Reading a Kinase Surface Through Mutations: Questions and Predictions

One glutamate stands out on this surface: it is the only acidic residue in a site made mostly of arginines and small greasy side chains. The target is a predicted kinase from Micromonosporaceae, and the binder is a minibinder of 63 residues. Structures and outcomes alike are computed here, not measured, so whether any of these designs really binds is unknown.

Target sequence: MTDHPRLPSPQGLAGNTTLDPAATGNTTVPQLVVLIGPAGAGKSTYAAARYQPHQVYSLDQLRAVVADDDCDQDATTDARAILAAILEARLSRRLVTVVDATNAGVADRAWLLALAGRHQVPATAVVFTTPLRVCLARQANRPGPAPGRRWGRAVQAAAVVEQHVRTQAALATLTAEGFTHVTEIDTHADVL
Starting binder sequence: MAKYSIDSMLLLFQLVFDDPEEFEEFIEELRKRIEDDDEGSEELREFIEQFEELYRKYREENQ

The two are predicted to dock like this:
Amino acid sequence: MTDHPRLPSPQGLAGNTTLDPAATGNTTVPQLVVLIGPAGAGKSTYAAARYQPHQVYSLDQLRAVVADDDCDQDATTDARAILAAILEARLSRRLVTVVDATNAGVADRAWLLALAGRHQVPATAVVFTTPLRVCLARQANRPGPAPGRRWGRAVQAAAVVEQHVRTQAALATLTAEGFTHVTEIDTHADVL
Amino acid sequence: MAKYSIDSMLLLFQLVFDDPEEFEEFIEELRKRIEDDDEGSEELREFIEQFEELYRKYREENQ
């Protein structure tokens, strides 16, 4: 097996200023935090532990805001439009803002990076490297199909696998895409 | 290079596949997500190939 180029460790990331609480201004530095990872990787729990609720914007929750549990393809388009408006308002004010979505595809990240760049706000990638088996197990244990929706094990597993595969591929390209800081998080030991 | 160990793929079998119809549904769903010029699709193709080979070996052992 050929190792990939060394990935930054969580503690060795751009700007030691985030690791020095005595500097104080660095924990308030404007940034767009983009969570990247499959369903079941622990993204929402990670965000809740580190940010205030008004700083975190979940695409799943925005889909519910615009469409309840409707599986209409337009619900994702509408949710993304609302997310974009929130990001414009917050980044124009240079507020720390977290996007909680899979963000596994290059196009999913590109529009976020363009938006942050227009406001001259740096973007941080938080990549969830939680093992595939853990993501799958967590998703299989989640109860409660949506009303009118059939629980499909094979379809759900395929979505998680695709997201995990694409998340792993993203590790090689994130810095070249424009993220100024990349952190890897493995949540397999976390109780969710 | 595949990022997934045989042990991880066997656990996926245990979580997903009671029968050949579920396996085929899973593979078909993955194939629907492959697009030309799509970042990550080559890795997804590789996953599918490895998983189909593992499934074939499983079927041979359980005839």
């Amino acid at each position: 097996m050929t190792d990939h180029p060394r990935l930054p460790s969580p503690q060795g990331l751009a700007g030691n200023t985030t690791l020095d609480p005595a500097a104080t201004g660095n924990t308030t530095v404007p940034q767009l935090v983009v969570l990247i990872g499959p369903a079941g990787a622990g993204k929402s729990t990670y965000a809740a532990a580190r940010y205030q609720p008004h700083q975190v914007y979940s695409l799943d929750q925005l889909r519910a805001v615009v469409a309840d549990d409707d599986c209409d393809q337009d619900a994702t388009t509408d949710a993304r439009a609302i997310l974009a408006a929130i990001l414009e308002a917050r980044l124009s004010r240079r507020l720390v803002t977290v996007v909680d979505a899979t963000n596994a595809g290059v196009a999913d990240r590109a529009w976020l990076l363009a938006l942050a760049g227009r406001h001259q706000v740096p973007a941080t990638a938080v990549v969830f490297t939680t093992p595939l088996r853990v993501c799958l197990a967590r998703q299989a244990n989640r109860p409660g199909p949506a009303p009118g929706r059939r629980w499909g094990r094979a379809v759900q597993a395929a979505a998680v696998v695709e997201q995990h595969v694409r998340t792993q591929a993203a590790l090689a390209t994130l810095t070249a895409e424009g993220f100024t800081h990349v952190t890897e998080i493995d949540t397999h030991a976390d109780v969710l | 290079m595949a990022k997934y160990s045989i042990d991880s793929m066997l656990l996926l079998f245990q979580l997903v596949f009671d029968d050949p119809e579920e396996f085929e549904e899973f593979i078909e769903e993955l194939r629907k997500r492959i697009e030309d010029d799509d970042e990550g699709s080559e890795e997804l193709r590789e996953f599918i190939e490895q998983f189909e080979e593992l499934y074939r070996k499983y079927r041979e052992e359980n005839q």

That glutamate is the target's E162. In the starting model the binder's R33 forms a salt bridge with it. Around it lie greasy target residues such as V155, A158, V161 and V165, which meet the binder's F26, L30, L44 and F47. The target's arginines R133, R153 and R166 line the same site, and the binder's D18 and E22 pair with R153 while D38 pairs with R166. Each trial below changes the best design so far.

1. Trial 1 combines Y4Q in the binder's first loop, L30N and R33I on helix 2, and E43R on helix 3. What happens to binding?
Prediction: predicted affinity falls far, and the mutations are dropped. Before, Y4 touches the target's L132, H164 and V165, L30 rests on A158 and V161, R33 pairs with E162, and E43 lies against A169. The model cannot place the variant reliably, so no new contacts can be read. One likely factor is that isoleucine has no charge to offer E162, but four mutations together leave the blame unassigned.

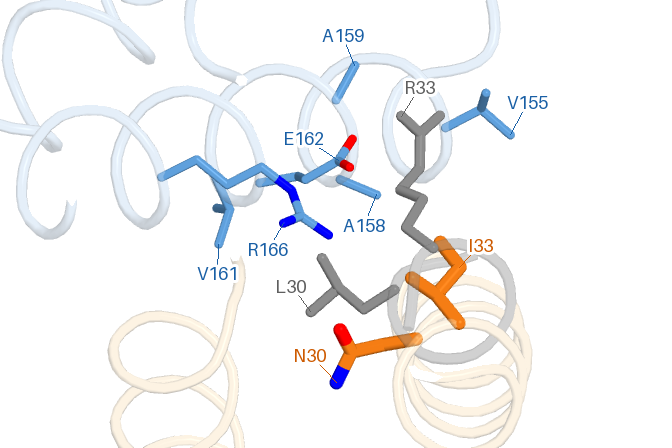
Gray shows the old side chains, orange the new ones and blue the target's residues, for R33I and L30N laid onto the earlier pose near A158, V161 and E162. The close-ups each come from a single predicted structure, whose polar contacts are dashed; the text goes by what most predictions agree on, which may be fewer bonds.

2. Trial 2 puts tryptophan at two places, L12W on helix 1 and E43W on helix 3. Does more aromatic surface help?
Prediction: this variant ranks far lower, and the best design so far stays as it was. L12 had rested on the target's L136 and E43 on A169; with both tryptophans in place, the modelled position is too uncertain to interpret. Tryptophan is much bulkier than either original residue, so crowding is a plausible cause, though the pair does not show which position matters.

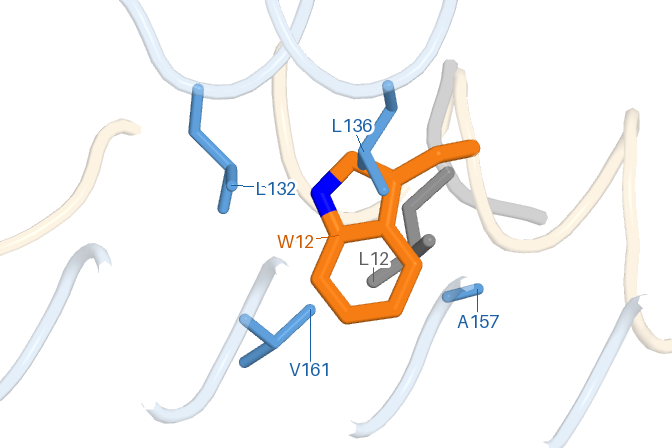
Close-up of L12W with the target's L132, L136, A157 and V161.

3. Trial 3 makes a single mutation, R33V, on helix 2. Can a small greasy residue stand in for this arginine?
Prediction: computed binding goes down by a large margin, and R33 stays. The arginine had touched A159 and E162, held a salt bridge with E162, and hydrogen-bonded to R166 through its own backbone. No dependable pose emerges for the valine version. Since nothing else changes, the loss belongs to this position, probably because valine cannot answer the glutamate's charge.

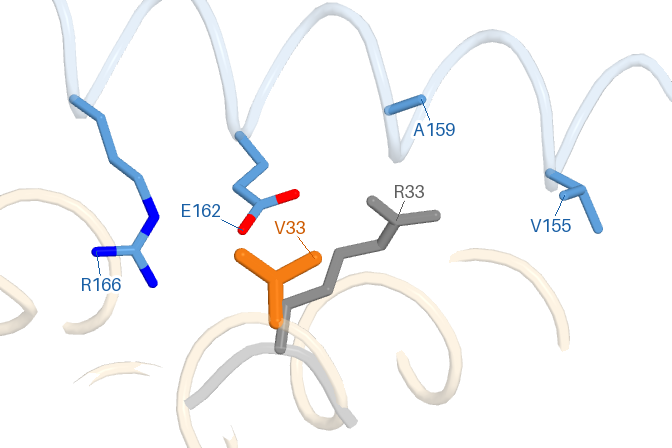
Close-up of R33V laid onto the earlier pose, with the target's V155, A159, E162 and R166.

4. Trial 4 pairs L15M on helix 1 with S41D at the start of helix 3. Both look like modest changes; what do they do?
Prediction: the pair is strongly disfavored by the calculation and is not kept. L15 had leaned on the target's L136, while S41 only grazed R166. The new model is not settled enough to show what replaced those contacts. Methionine is greasy like leucine, and aspartate should suit an arginine, so the contacts do not explain this result.

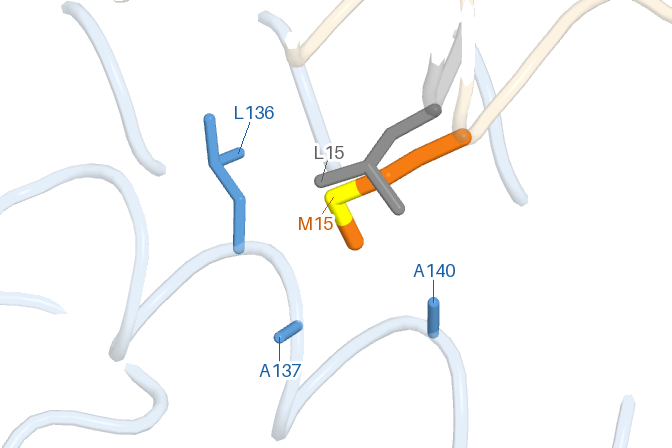
Close-up of L15M with the target's L136, A137 and A140.

5. Trial 5 changes one residue, E39L, just before helix 3 gets under way. What does trading a charge for a greasy side chain do here?
Prediction: predicted affinity rises, and E39L is carried forward into the best design so far. E39 had no steady contact with the target. L39 lies against V106, A169 and T173, and its backbone hydrogen-bonds to R166; elsewhere, V16 loses its contact with A154. The likely reason is that leucine suits this largely greasy neighborhood better than an unpaired charge.

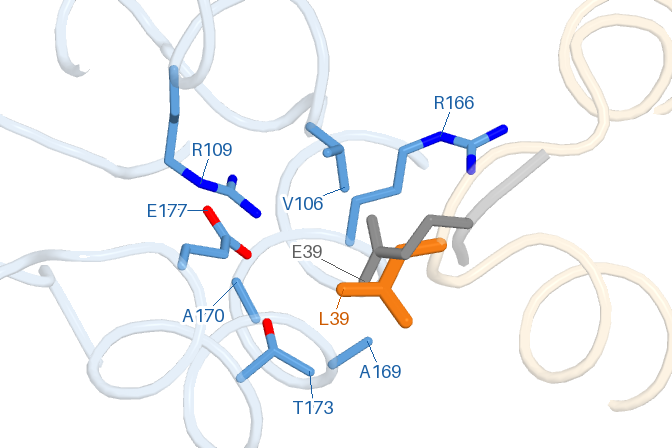
Close-up of E39L with the target's V106, R166, A169 and T173.

6. Trial 6 makes E35K in the loop after helix 2, reversing the charge. Does the binding change?
Prediction: computed binding stays about level, so the mutation is not adopted. E35 had no steady partner on the target, and K35 makes only fleeting contact with R166. L39 also gains a contact with A170. A lysine beside an arginine offers no charge attraction, which fits the lack of any gain.

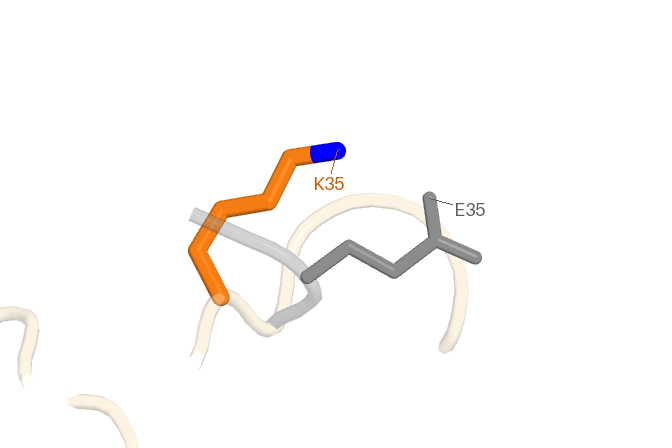
Close-up of E35K, with no target residue close enough to be drawn.

7. Trial 7 spreads four mutations over the binder: Y4S in the first loop, and L39F, S41R and L44V on helix 3. How do they add up?
Prediction: the variant ranks about equal, and the best design so far is unchanged. S4 loses Y4's contacts with L132 and V165, and R41 loses S41's hydrogen bond to R166. V44 keeps V165 but gives up E162. F39 holds V106 and A169, adds R166 and A170, and keeps its backbone bond to R166. Elsewhere S8 reaches L132, L30 reaches E162, and D36 forms a salt bridge with R166. The gains may offset the losses.

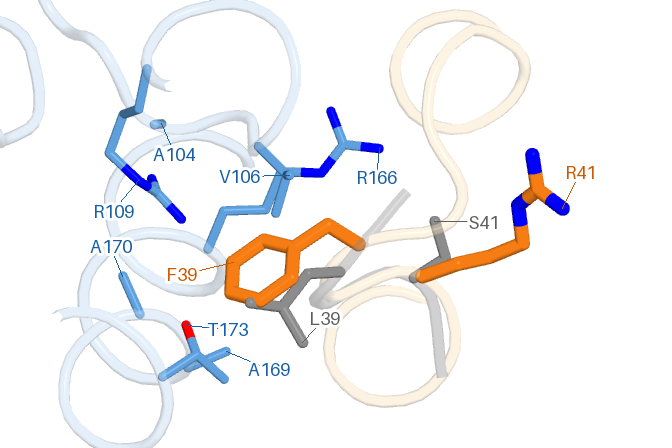
Close-up of L39F and S41R with the target's V106, R166, A169 and A170.

8. Trial 8 changes two leucines on helix 3, L39I and L44S. Are these positions forgiving?
Prediction: predicted affinity is much lower, and both leucines remain. L39 had touched V106, A169 and T173, with a backbone hydrogen bond to R166, and L44 had covered E162 and V165. Here the variant's placement cannot be trusted. Small, polar serine is a poor substitute for leucine beside V165 and may contribute, but the effect of L39I is not separated from it.

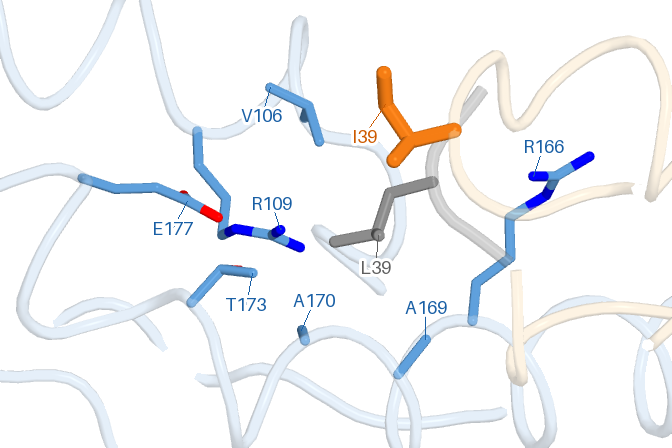
Close-up of L39I laid onto the earlier pose, with the target's V106, R166, A169 and T173.

9. Trial 9 makes four mild-looking swaps: E29D and R33K on helix 2, D38Q in the following loop, and E43D on helix 3. Is mild chemistry safe?
Prediction: the set is heavily disfavored by the calculation, and none of it is kept. E29 had lain against V155 and A158, R33 had paired with E162, and D38 and E43 had made only marginal contact with R166 and V165. The model gives no reliable view of the replacements. D38Q removes a negative charge near R166, which may count against it, but no single mutation can be blamed.

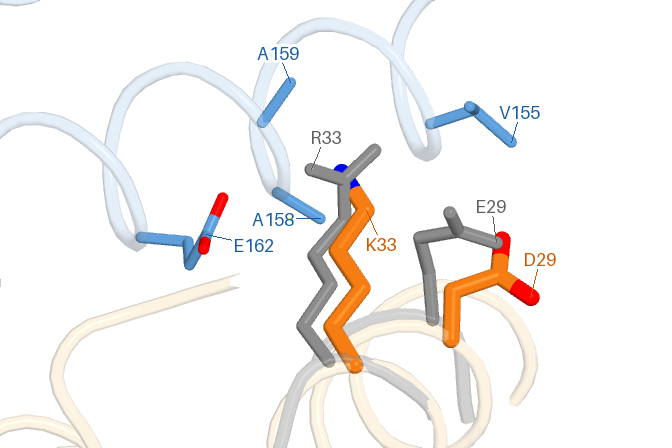
Close-up of R33K and E29D laid onto the earlier pose, with the target's V155, A158, A159 and E162.

10. Trial 10 alters two aromatic residues, F26L on helix 2 and F47W on helix 3. Which way does binding move?
Prediction: predicted affinity falls, and both phenylalanines stay. L26 keeps F26's contacts with A157 and A158 but loses V161. W47 keeps V161 and adds L132 and V165. Other contacts shift: S8 gains L132, E22 gains R150 and R33 gains A158, while Y4 loses V165, E25 loses V155, and D18 loses its salt bridge with R153. Leucine's smaller surface may be part of the cost, though the two mutations are not separated.

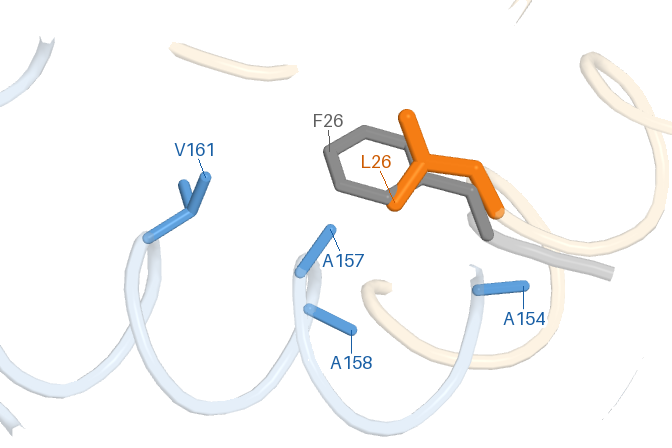
Close-up of F26L with the target's A154, A157, A158 and V161.

11. Trial 11 joins E29D on helix 2 to E43M on helix 3. Does the combination matter?
Prediction: there is no clear change in computed binding, so neither mutation is adopted. D29 keeps E29's contacts with V155 and A158. M43 turns a marginal touch on V165 into contacts with V165, Q168 and A169. Meanwhile L39 loses V106, T173 and its backbone hydrogen bond to R166. The greasy contact gained at position 43 may simply be paid for at position 39.

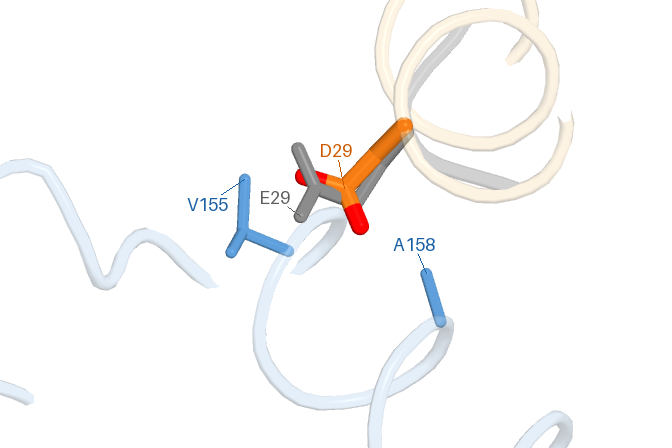
Close-up of E29D with the target's V155 and A158.

12. Trial 12 reworks the binder's first segment with S5D, S8D and L11Y, and adds E43M on helix 3. What does this group do?
Prediction: this version ranks higher, and all four mutations join the best design so far. S5 and S8 had no steady contacts. D5 now forms a salt bridge with R133, and so does D8, which also touches L132 and uses its side chain to hydrogen-bond to R133's backbone. Y11 keeps L11's contact with R133 and adds L136 and A137, and M43 meets Q168 and A169. L12 gains V161 and F47 gains V165, while L39 again loses V106, T173 and its backbone bond to R166. Opposite charges facing R133 probably help, but the group shares the credit.

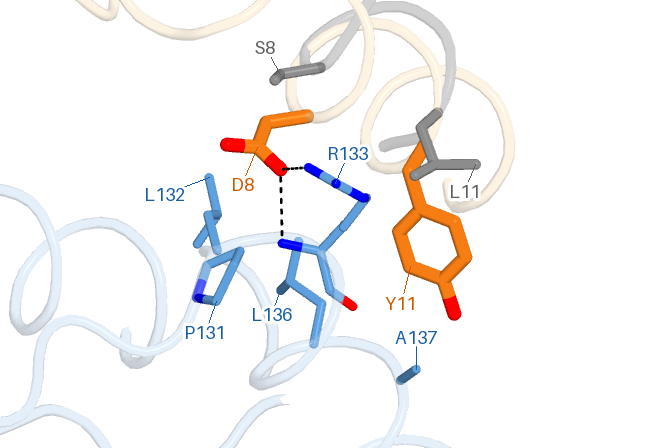
Close-up of L11Y and S8D with the target's L132, R133, L136 and A137.

13. Trial 13 tests E29Y alone on helix 2. Does a large aromatic side chain improve this position?
Prediction: computed binding barely moves, and E29 stays. Y29 keeps V155 and adds A158 and A159, and L30 gains E162. In exchange, E25 loses A154 and V155, and R33 loses A159. The bigger ring probably finds more surface only at its neighbors' expense.

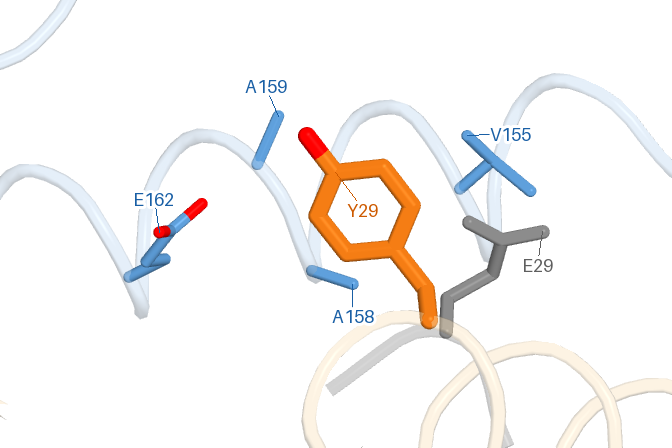
Close-up of E29Y with the target's V155, A158, A159 and E162.

14. Trial 14 combines R33P and I34M at the end of helix 2 with L39A and F47Q on helix 3. What is the result?
Prediction: the variant ranks lower and is set aside. P33 still touches E162 and keeps the backbone hydrogen bond to R166, but the salt bridge and the contact with A159 are gone. M34 loses a faint touch on R166, A39 hardly reaches A169, and Q47 keeps V165 but not V161. L30 gains E162, M43 gains V165 and F51 gains V161, while Y4 loses its hydrogen bond to V165's backbone and D8 its packing against R133. Losing the charge opposite E162 may weigh most, but the mutations are not separated.

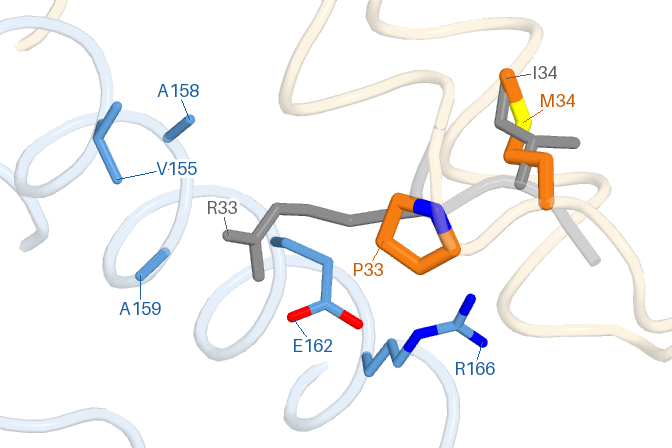
Close-up of R33P and I34M with the target's A159, E162 and R166.

15. Trial 15 brings L15R on helix 1, F26I and L30K on helix 2, and E35W in the loop. Can new polar contacts pay their way?
Prediction: predicted affinity drops sharply, and the set is rejected. R15 keeps L136, adds A140 and hydrogen-bonds to Q156, but L15's backbone bond to R153 is lost. K30 gains a salt bridge with E162 and keeps A158, yet loses V161. I26 leaves A157, A158 and V161 for A154 and V155, and W35, like E35, finds no steady contact. E22 also loses its salt bridge with R153, and E25 loses A154 and V155. Placing charges among greasy residues is a likely cost, with no one mutation singled out.

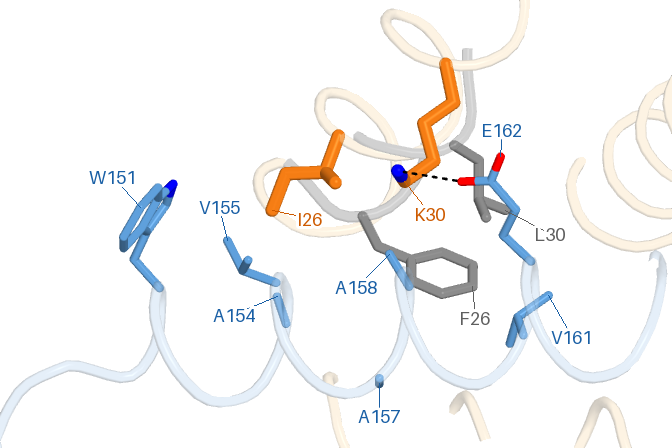
Close-up of F26I and L30K with the target's A154, A158, V161 and E162.

16. Trial 16 trims two side chains on helix 1, L12V and F13A. What does less bulk do?
Prediction: predicted affinity is higher, and both mutations enter the best design so far. V12 keeps L12's contact with V161 but loses L136, and L15 loses L136 too. Position 13 has no steady target contact before or after. The contacts shrink rather than grow, so they do not explain the gain, and the pair leaves open which mutation brings it.

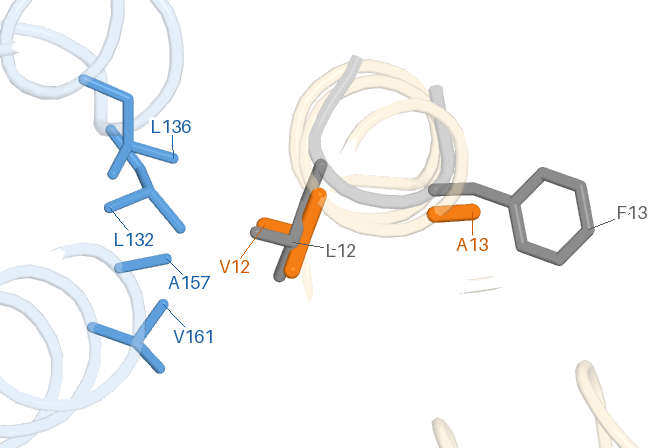
Close-up of L12V and F13A with the target's L132, L136, A157 and V161.

17. Trial 17 sets D7P at the start of helix 1 beside L39M on helix 3. Is either change felt?
Prediction: the calculation favors neither version, and the best design so far stands. P7 still touches R133, as D7 did. M39 keeps L39's contact with A169 and adds A172. Methionine is greasy and similar in size to leucine, which fits so small an effect.

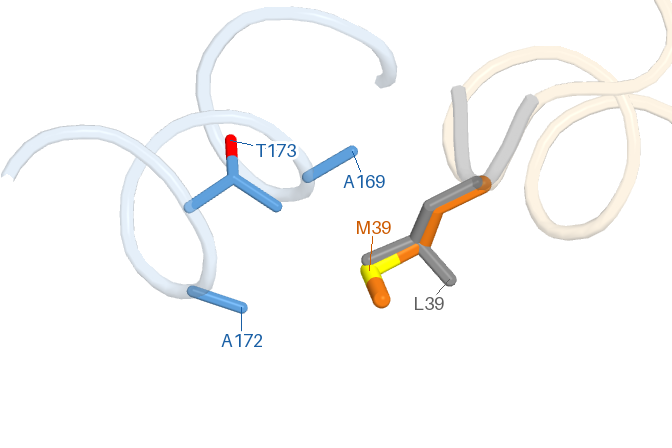
Close-up of L39M with the target's A169, A172 and T173.

18. Trial 18 combines D7N on helix 1, E25R and L30F on helix 2, and L44I on helix 3. Where does the balance fall?
Prediction: computed binding goes down by a wide margin, and nothing is carried forward. N7 loses D7's contact with R133. R25 keeps V155 and gains W151 but leaves A154. F30 keeps A158 and V161 and adds E162, while I44 keeps V165 and swaps E162 for R166; F47 loses V165. E25R puts a positive charge in a region that already holds the target's R153, a possible cost, though the group hides each share.

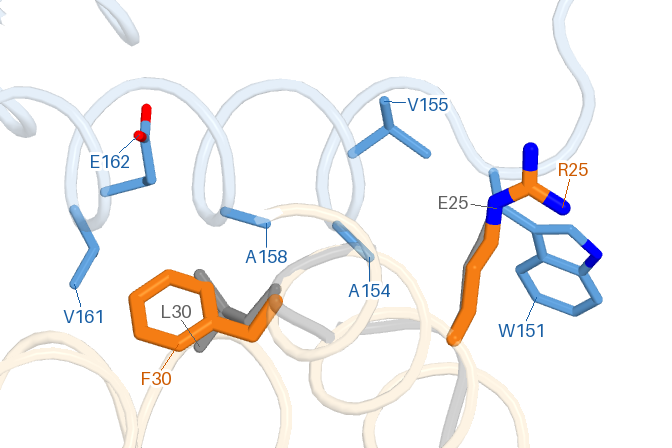
Close-up of L30F and E25R with the target's W151, A154, V155 and E162.

The best design overall is the one reached in trial 16. It carries S5D, S8D, L11Y, L12V, F13A, E39L and E43M, and its predicted affinity is far higher than the starting design's.

Final binder sequence: MAKYDIDDMLYVAQLVFDDPEEFEEFIEELRKRIEDDDLGSEMLREFIEQFEELYRKYREENQ

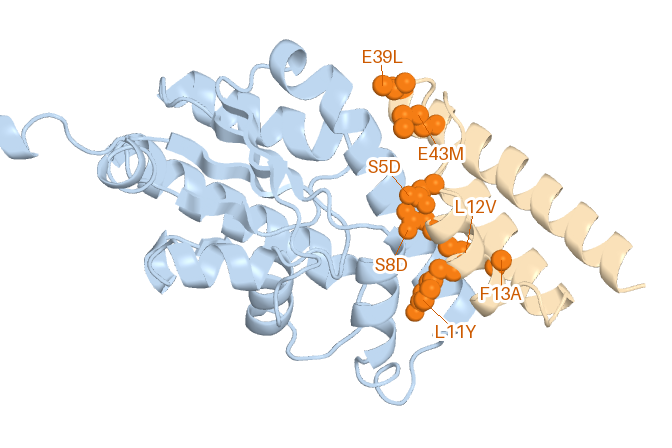
The whole final complex, with the target in pale blue, the binder in pale orange, and the side chains that differ from the start as orange spheres.

What does this target want from a binder? First, the predictions favor an arginine at position 33, facing E162. Valine alone costs a great deal there, and isoleucine, lysine and proline appear only in groups that lose.

Second, they favor greasy side chains where the target is greasy. Leucine at 39 is the clearest case, since it helps on its own; phenylalanine and methionine there appear in groups that hold level, while isoleucine and alanine appear in groups that fall. F26, L30 and F47 look worth keeping, because every group that alters them does worse, though none of them is tested alone. L44 seems to accept valine, but serine and isoleucine come in losing groups. Position 43 suits methionine better than tryptophan, arginine or aspartate, again judging only from groups.

Third, the predictions favor acids near the target's arginines: D8 by R133, E22 by R153 and D38 by R166. The evidence is softer here, because the aspartates at 5 and 8 arrive together with Y11 and M43.

What to avoid is adding bulk at position 12, where tryptophan sits in a losing pair and valine in a winning one, and placing charges within the greasy patch. Positions 29 and 35 offer little to gain: E29Y and E35K, each tried alone, leave the prediction about where it was.